Client: The target is large ribosomal subunit protein eL31 from Methanosarcinales: MVEAGEEHVYIIPLRGVKFVPRWLRSKRAVKEVFKFLEQHTKTDKTQIRLDTAISEKIWERGSQKPPSKIRIRTMKFEDGMLEAELASE

The starting nanobody, numbered sequentially along its chain, is: QVKLEESGGGSVQAGGSLRLSCAASGHTGSIYYMGWFRQVPGKEREGVARIRVSGGSTWYADSVRDRFTISQDNAKNTVYLQMNSLKLEDTAIYYCTLALDPDDDYLMYERVWGQGTQVTVSS

Predicted starting complex, target first:
């Protein structure tokens, strides 16, 4: 469980996108990010906020070519909200 | 468009205190949080402190916890960073930032940055 005030960096594999039609892969990749974070931080989806830079990175090459993994930093506020931003390599 | 105006930076001796201010103006009705990052030249920008506008919940980096305090004046869309017990390693450019609420069900936010203010701590 991620406690309030903690900061973590995750490298999230996005391989689950291969189970959907090609034109839906970047949309699925965003869902994979939320699913990963829910599981690994035990935070409900409604308490997770992603910086738009994350979706911009996933959609950078269109709907069919999301990256195979994405590096994300999380920060958990005292009220239980989890925030995520794109981490540099 | 949202505009951020930082103030309060400068030089101080180690062990001293400074208070940074950041005022947001323009289209400010959807601010989700405000906060501070800092950057030492040649290094990545790192988060320092953030406060959620609704409810006032805070987050602090471990390196500043118990020395820095973030607070807000919601009537003025302004946040303050009280920096106490300053150390040489606190020397950096401090950037104010804010996040606007998401417009859809993806729970995304968009961050806006100030121009930065220099804080220099000397022995």
């Amino acid at each position: 469980m991620v406690e309030a005030g903690e900061e973590h960096v995750y490298i999230i594999p996005l391989r689950g996108v291969k189970f959907v039609p090609r034109w839906l892969r970047s949309k699925r990749a965003v869902k994979e990010v939320f699913k990963f974070l829910e599981q690994h931080t035990k935070t409900d989806k409604t308490q997770i906020r992603l910086d738009t830079a994350i979706s911009e990175k996933i959609w950078e090459r269109g709907s069919q070519k999301p990256p195979s993994k994405i590096r994300i930093r999380t920060m958990k506020f005292e009220d239980g909200m989890l925030e995520a931003e794109l981490a540099s390599e | 468009q949202v505009k951020l105006e930082e103030s309060g930076g400068g030089s101080v001796q180690a062990g001293g205190s400074l208070r940074l201010s950041c005022a947001a103006s323009g289209h400010t009705g959807s601010i989700y949080y405000m906060g501070w990052f800092r950057q030492v030249p040649g290094k990545e920008r790192e988060g320092v402190a953030r406060i959620r506008v609704s409810g006032g919940s805070t987050w602090y980096a471990d390196s500043v916890r118990d020395r820095f305090t973030i607070s807000q004046d919601n009537a003025k869309n302004t946040v303050y960073l009280q920096m106490n017990s300053l150390k040489l390693e606190d020397t950096a450019i401090y950037y104010c930032t804010l996040a606007l609420d998401p417009d859809d069900d993806y729970l995304m936010y968009e961050r806006v940055w100030g121009q930065g203010t220099q804080v220099t701590v000397s022995s």

Consultant: None of these binders has been made or assayed, so every structure and outcome is a prediction.

Client: What about R50N, S57K and T58Y in the binder's CDR2?

Consultant: R50 lies against target M75 and F77 and pairs with E83 and E85, while S57 and T58 hydrogen-bond to the target's E78–D79 loop. The substitutions are expected to hurt badly. No reliable pose emerges, perhaps because several polar anchors change together.

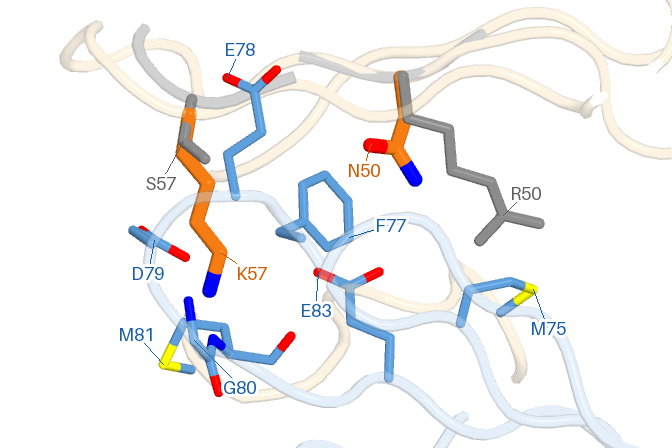
R50N and S57K, overlaid on the earlier pose near target M75, F77, E78, D79 and E83, with old side chains gray, new ones orange and target residues blue. Each close-up shows one of several predicted models, with close polar atoms joined by dashes; the discussion ignores those that don't recur across predictions.

Client: And Y32D in CDR1?

Consultant: Y32 rests on target R49, M81 and E83, hydrogen-bonding to E83. This candidate comes out behind in the prediction. Its placement is uncertain, leaving the cause unclear, and the starting design remains the reference.

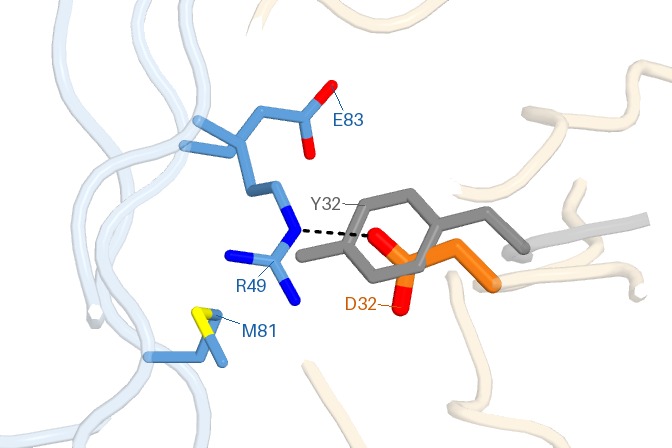
Y32D beside target R49, M81 and E83.

Client: How does D101L in CDR3 fare?

Consultant: D101 has no consistent target contact. The modelled interaction gets stronger, making this the reference. Leucine only grazes target R49, but binder Y33 and Y109 gain hydrogen bonds to E83, while Y32 and R52 lose some packing. Removing a negative charge may suit this acidic surface.

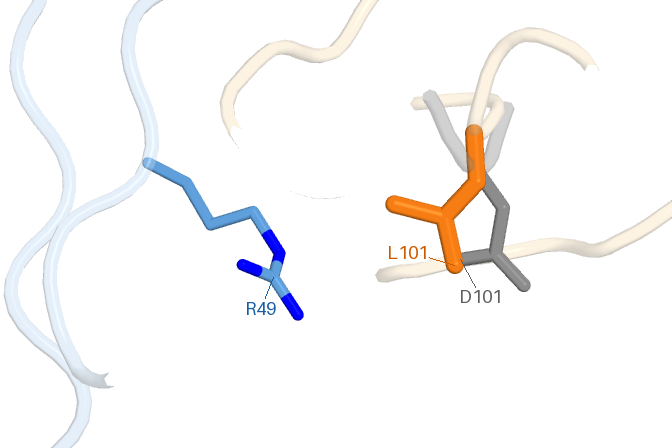
D101L near target R49.

Client: What if we add Y33S and Y106P?

Consultant: Y33 contacts target F77 and hydrogen-bonds to E83; Y106 bonds to R49 through backbone. The pair is predicted to be advantageous and joins the reference. Both hydrogen bonds survive without the rings, and binder R111 trades target D51 for E83. Proline may stiffen CDR3, but neither substitution can be credited alone.

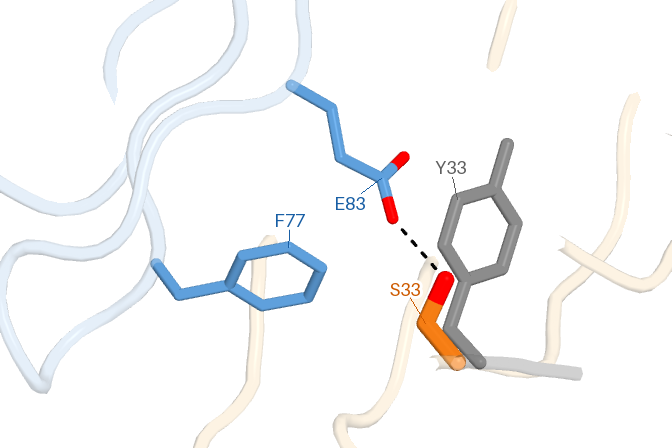
Y33S with target F77 and E83.

Client: What about W59E with L107I?

Consultant: W59 covers target G5, E7, M75 and F77. L107 touches F34 and K45 and pairs with the backbone of L50. The modelled interaction gets weaker. Glutamate loses E7 while reaching K76, and isoleucine loses K45. A small, charged side chain probably covers M75 and F77 less well than tryptophan.

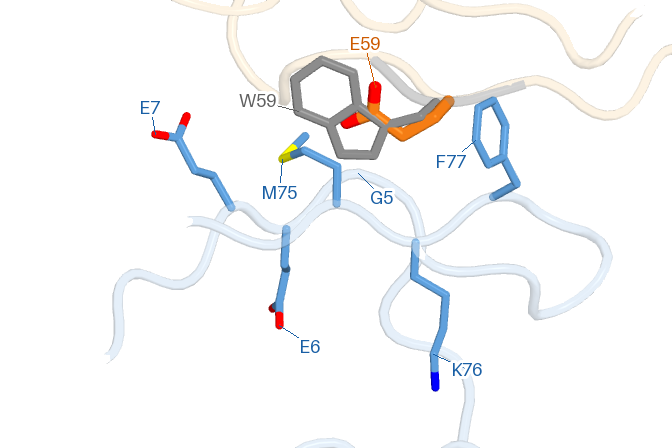
W59E among target G5, E7, M75, K76 and F77.

Client: And W59R with Y109R?

Consultant: W59 covers that same patch. Y109 lies across target R49, L50, D51 and E83, bonding to the backbones of L50, T52 and A84. This is predicted to be severely damaging, with no dependable pose. Despite the acids nearby, flexible arginines may be poor replacements for two packed rings.

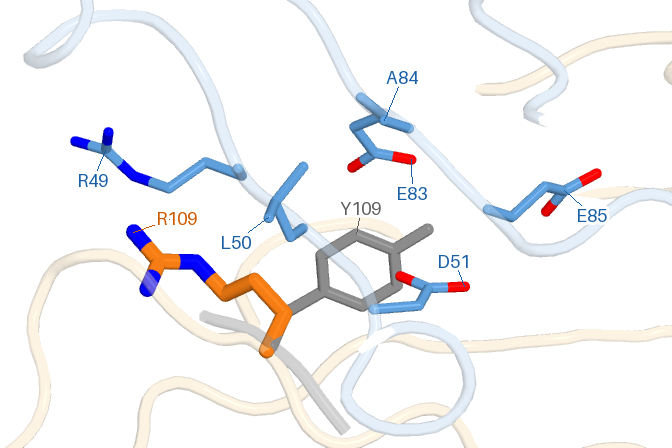
Y109R near target R49, L50, D51 and E83.

Client: Suppose Y109R accompanies R50N instead?

Consultant: That alters the same tyrosine, along with the arginine bridging target E83 and E85. The candidate falls far behind in the prediction. Again the pose is unresolved, and both substitutions have appeared only in combinations, so blame cannot be divided.

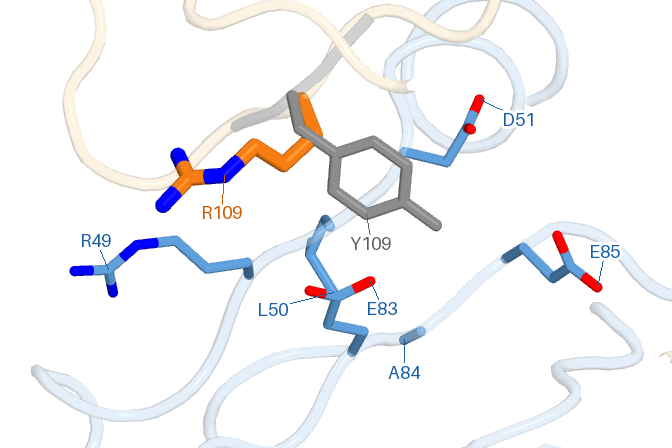
Y109R beside target D51, E83, A84 and E85.

Client: How about I51L, A99M and Y109F?

Consultant: Binder I51 and A99 only brush target F77 and E83, respectively, while Y109 lies along R49 to D51. Together they are expected to hurt greatly. Phenylalanine keeps the ring's packing but loses the A84 bond, and methionine presses on E83, which binder Y32 leaves. Crowding is possible, though these modest changes hardly explain so large a drop.

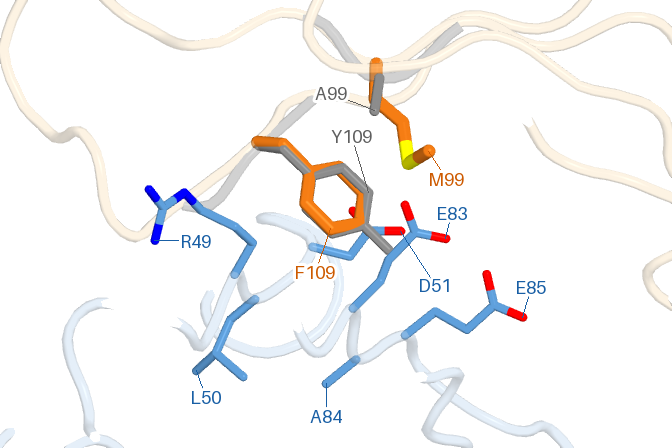
Y109F and A99M with target R49, D51, E83 and A84.

Client: What do R50Y, T58S and E110K do?

Consultant: R50 bridges target E83 and E85, T58 bonds to E78, and E110 skims T52. The modelled interaction weakens. Tyrosine still meets M75 and F77 but forms no salt bridges, serine keeps bonds to E78, and lysine stays peripheral. The lost charge pairs may contribute, though nothing isolates them.

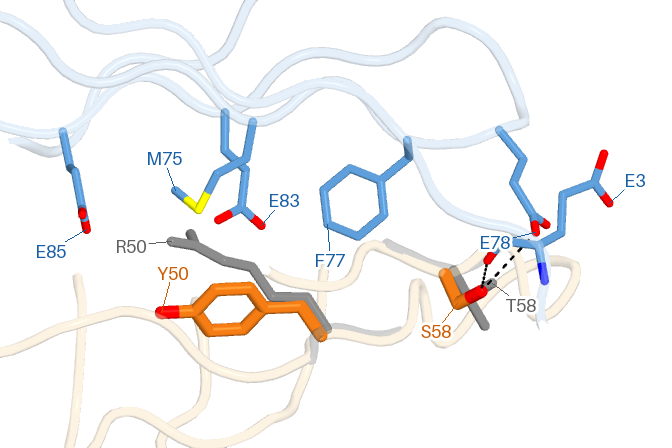
R50Y and T58S near target M75, F77, E78, E83 and E85.

Client: And P102D, M108L and R111E, all in CDR3?

Consultant: P102 has no regular partner, M108 sits on target L50 and T52, and R111 pairs with E83. The predicted damage is large. Leucine keeps methionine's contacts and aspartate grazes T52, but E111 faces the like charges of D51 and E83, and binder R50 loses E85. Repulsion is the likeliest explanation.

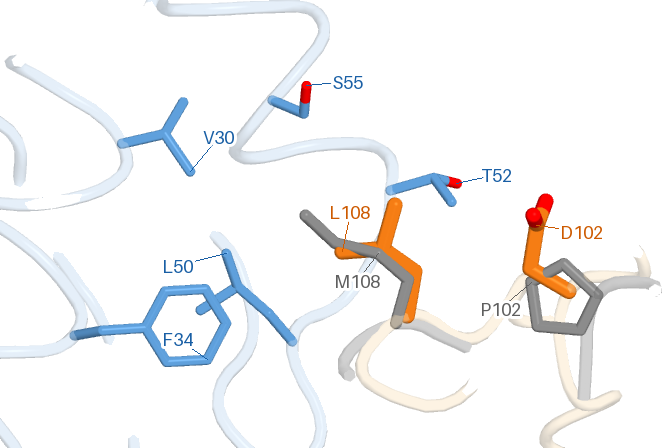
M108L and P102D near target F34, L50, T52 and S55.

Client: What happens with S33K, S57N and L107Y?

Consultant: S33 bonds to target E83, S57 to the E78–D79 backbone, and L107 leans on F34 and K45. This candidate comes out well behind in the prediction. Tyrosine preserves leucine's contacts. Lysine pairs with E83, but binder R50 loses that partner, and both N57 and T58 lack the earlier backbone bonds. The new salt bridge may simply displace an existing one.

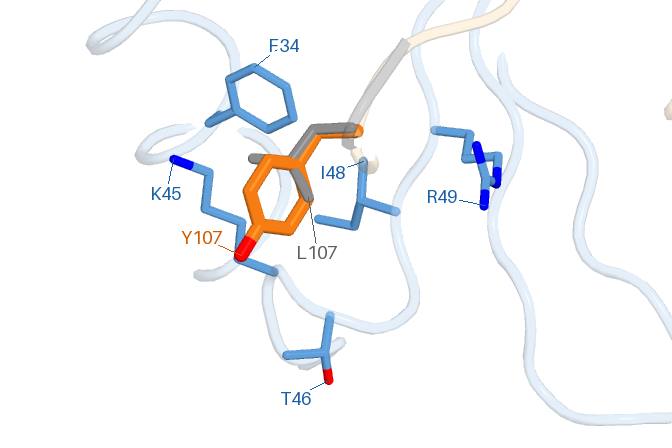
L107Y beside target F34, K45 and R49.

Client: What about S33K with R52N and M108W?

Consultant: Besides S33's bond to target E83, these involve R52, which touches F77 and M81 and pairs with D79, and M108 on L50 and T52. The modelled interaction gets much weaker. Lysine again pairs with E83, and tryptophan extends to V30, F34 and S55. However, asparagine retains only a hydrogen bond to D79, and binder T58 releases E78. Both K33 candidates loosen CDR2's hold on that loop, which may outweigh their gains.

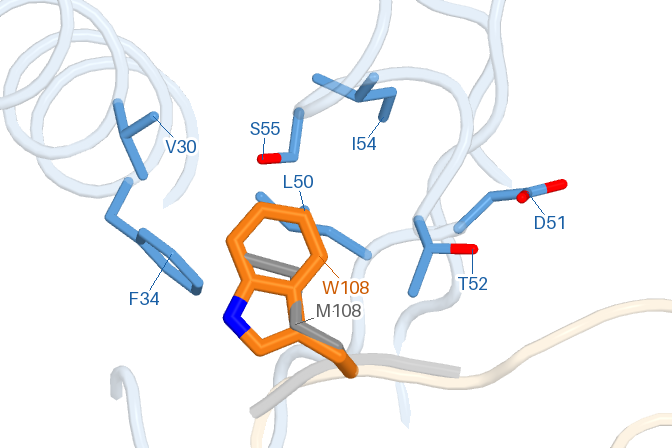
M108W among target V30, F34, L50, T52 and S55.

Client: And R50G, P106L and Y109S?

Consultant: R50 and Y109 contribute the salt bridges and ring packing described earlier; P106 bonds to target R49 through backbone. The trio is predicted to be tolerated, about level with the reference, which stays. Those bridges and that packing vanish, but the CDR3 backbone bonds persist. Binder framework residues may compensate, as F37 reaches target R73 and M75 and E44 pairs with R71. So neither R50 nor a ring at 109 appears indispensable.

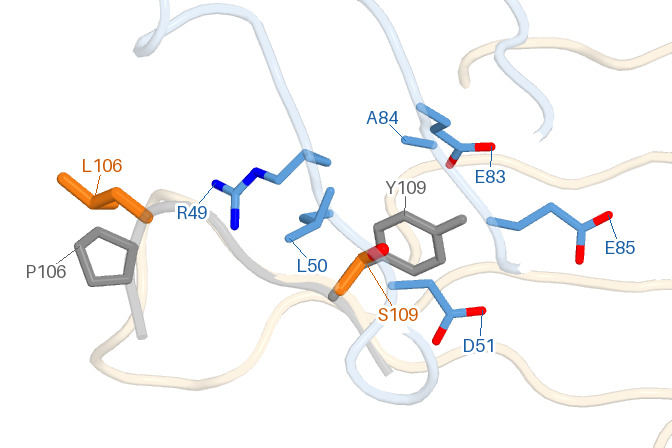
Y109S and P106L along target R49, L50 and D51.

Client: How do M108T and Y109H compare?

Consultant: M108 touches target L50 and T52, and Y109 spans R49 to D51 and bonds to A84. They are expected to hurt substantially. Threonine loses T52, while histidine keeps the backbone pairing but loses L50 packing and the A84 bond. Since the serine candidate gives up more at 109 without a net cost, the short, polar threonine is a plausible suspect.

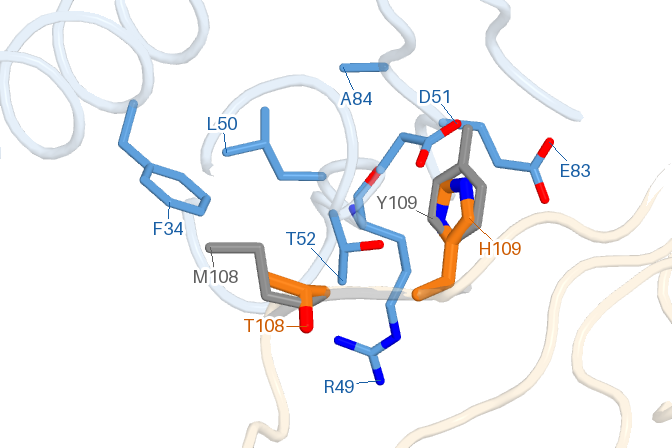
Y109H and M108T near target L50, D51, T52 and A84.

Client: What about R111K alone?

Consultant: R111 forms a salt bridge with target E83. Lysine comes out behind in the prediction. It pairs with D51 and E85 instead, while binder R50 loses E85 and M108 loses T52. Charge alone seems insufficient; arginine's broad, multi-donor tip may fit this acid cluster better.

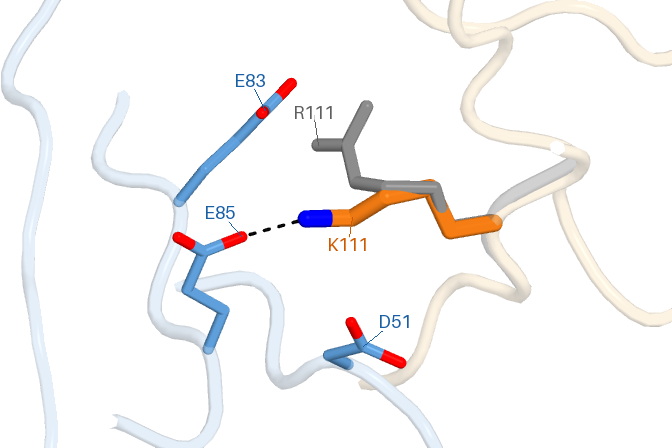
R111K with target D51, E83 and E85.

Client: And M108F alone?

Consultant: M108 lies on target L50 and T52. The modelled interaction is essentially unchanged, so methionine stays. Phenylalanine adds the helical residues F34 and S55 and a backbone bond to R49. There seems to be room for a ring, but little reward.

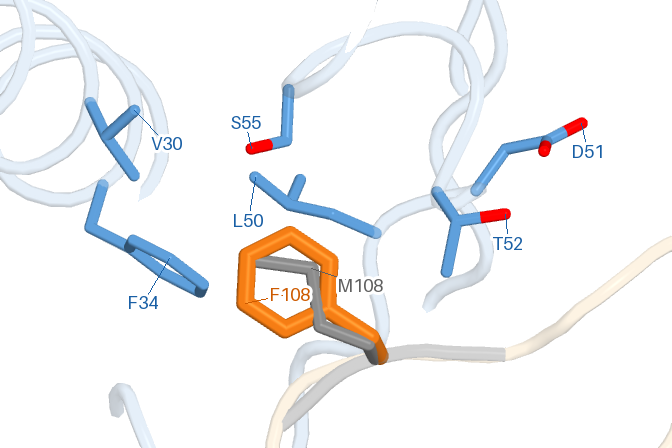
M108F among target F34, L50, T52 and S55.

Client: What about combining Y32D, L101Q and Y109F?

Consultant: Y32 rests on target R49, M81 and E83, L101 grazes R49, and Y109 packs along R49 to D51 and bonds to A84. The combination is expected to help and becomes the reference. D32 forms a salt bridge with R49, although binder R52 now sits near that positive charge too. Glutamine makes no lasting contact, and phenylalanine keeps the packing without the A84 bond. The bridge may help, but Y32D alone is predicted to hurt the starting design, so its surroundings probably matter.

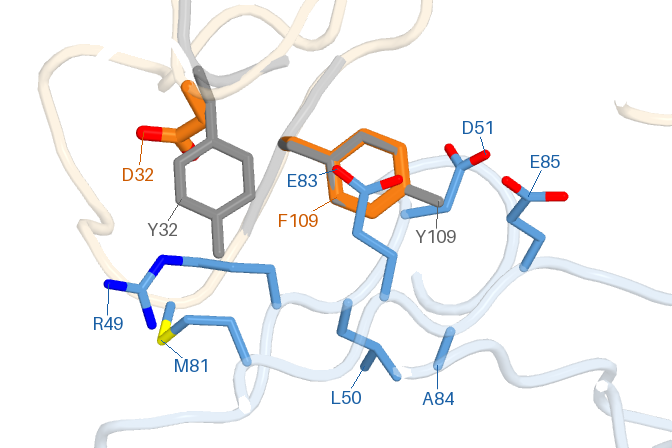
Y109F and Y32D with target R49, L50, D51, M81 and E83.

Client: From there, what do M108F and F109Y do?

Consultant: M108 contacts target L50 and T52; F109 covers R49 to D51 and E83. The prediction comes out about even, and the reference stands. F108 again reaches F34 and S55, and tyrosine restores the A84 bond, suggesting that the hydroxyl adds little here.

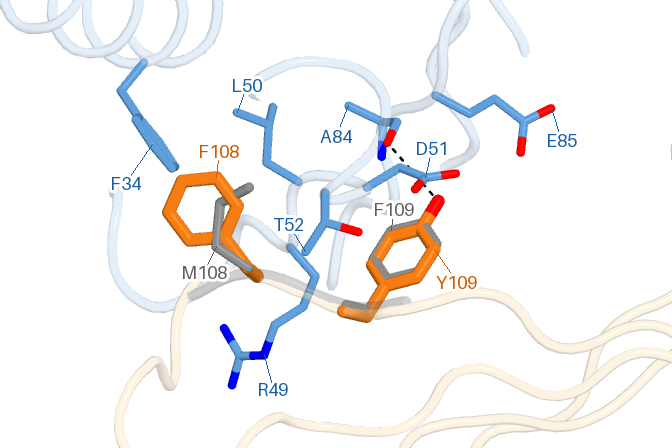
F109Y and M108F near target F34, L50, T52 and A84.

Client: And G55S, Q101L and F109Y?

Consultant: Binder G55 and Q101 have no stable target partners, and F109 covers that same stretch. This is predicted to be damaging. Serine bonds to target D79, leucine brushes R49 and tyrosine bonds to A84, but binder D32 now lies near E83. That repulsion, or lost glycine flexibility in CDR2, may offset the added bonds.

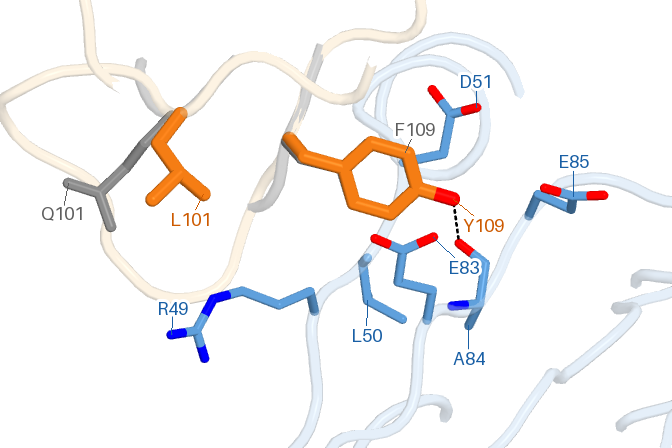
F109Y and Q101L near target R49, D51, E83 and A84.

Client: Which design is best overall?

Consultant: The reference carrying Y32D, Y33S, D101Q, Y106P and Y109F comes out far ahead of the start in the prediction, with a confidently modelled interface: QVKLEESGGGSVQAGGSLRLSCAASGHTGSIDSMGWFRQVPGKEREGVARIRVSGGSTWYADSVRDRFTISQDNAKNTVYLQMNSLKLEDTAIYYCTLALQPDDDPLMFERVWGQGTQVTVSS

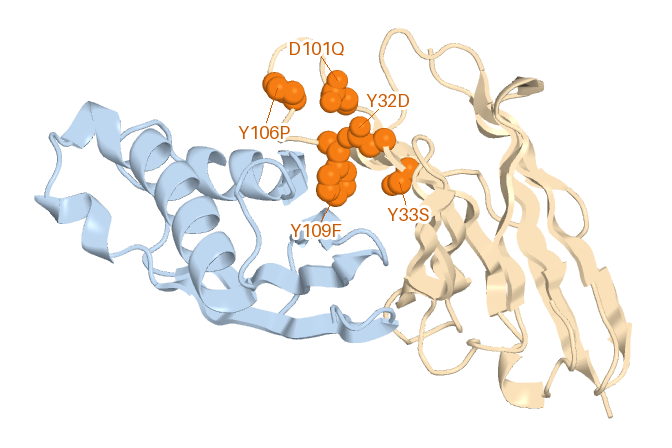
The whole final complex, with the target pale blue, the binder pale orange and side chains that differ from the start as orange spheres.

Client: What does this target want from a binder?

Consultant: The predictions favor CDR3 backbone pairing, from binder 107 and 109 to target L50 and T52. Around it they favor nonpolar side chains: leucine at 107, methionine or phenylalanine at 108, and phenylalanine or tyrosine at 109, although serine is tolerated there in one combination.

Facing target E83 and E85, they favor arginine at 111, small, polar serine at 33, and usually arginine at 50. In CDR2, the leading design keeps W59 over target M75 and F77, with R52, S57 and T58 holding the E78–D79 loop. Binder E44 pairs with target R73, and D32 with R49, though D32 succeeds only alongside other substitutions. Position 101 does better uncharged than as aspartate.

The predictions argue against replacing R111 and, less certainly because these come in combinations, against lysine at 33, charged residues at 59, arginine at 109 and threonine at 108. Extra contacts alone bring no reliable predicted gain, especially when existing salt bridges or backbone bonds give way.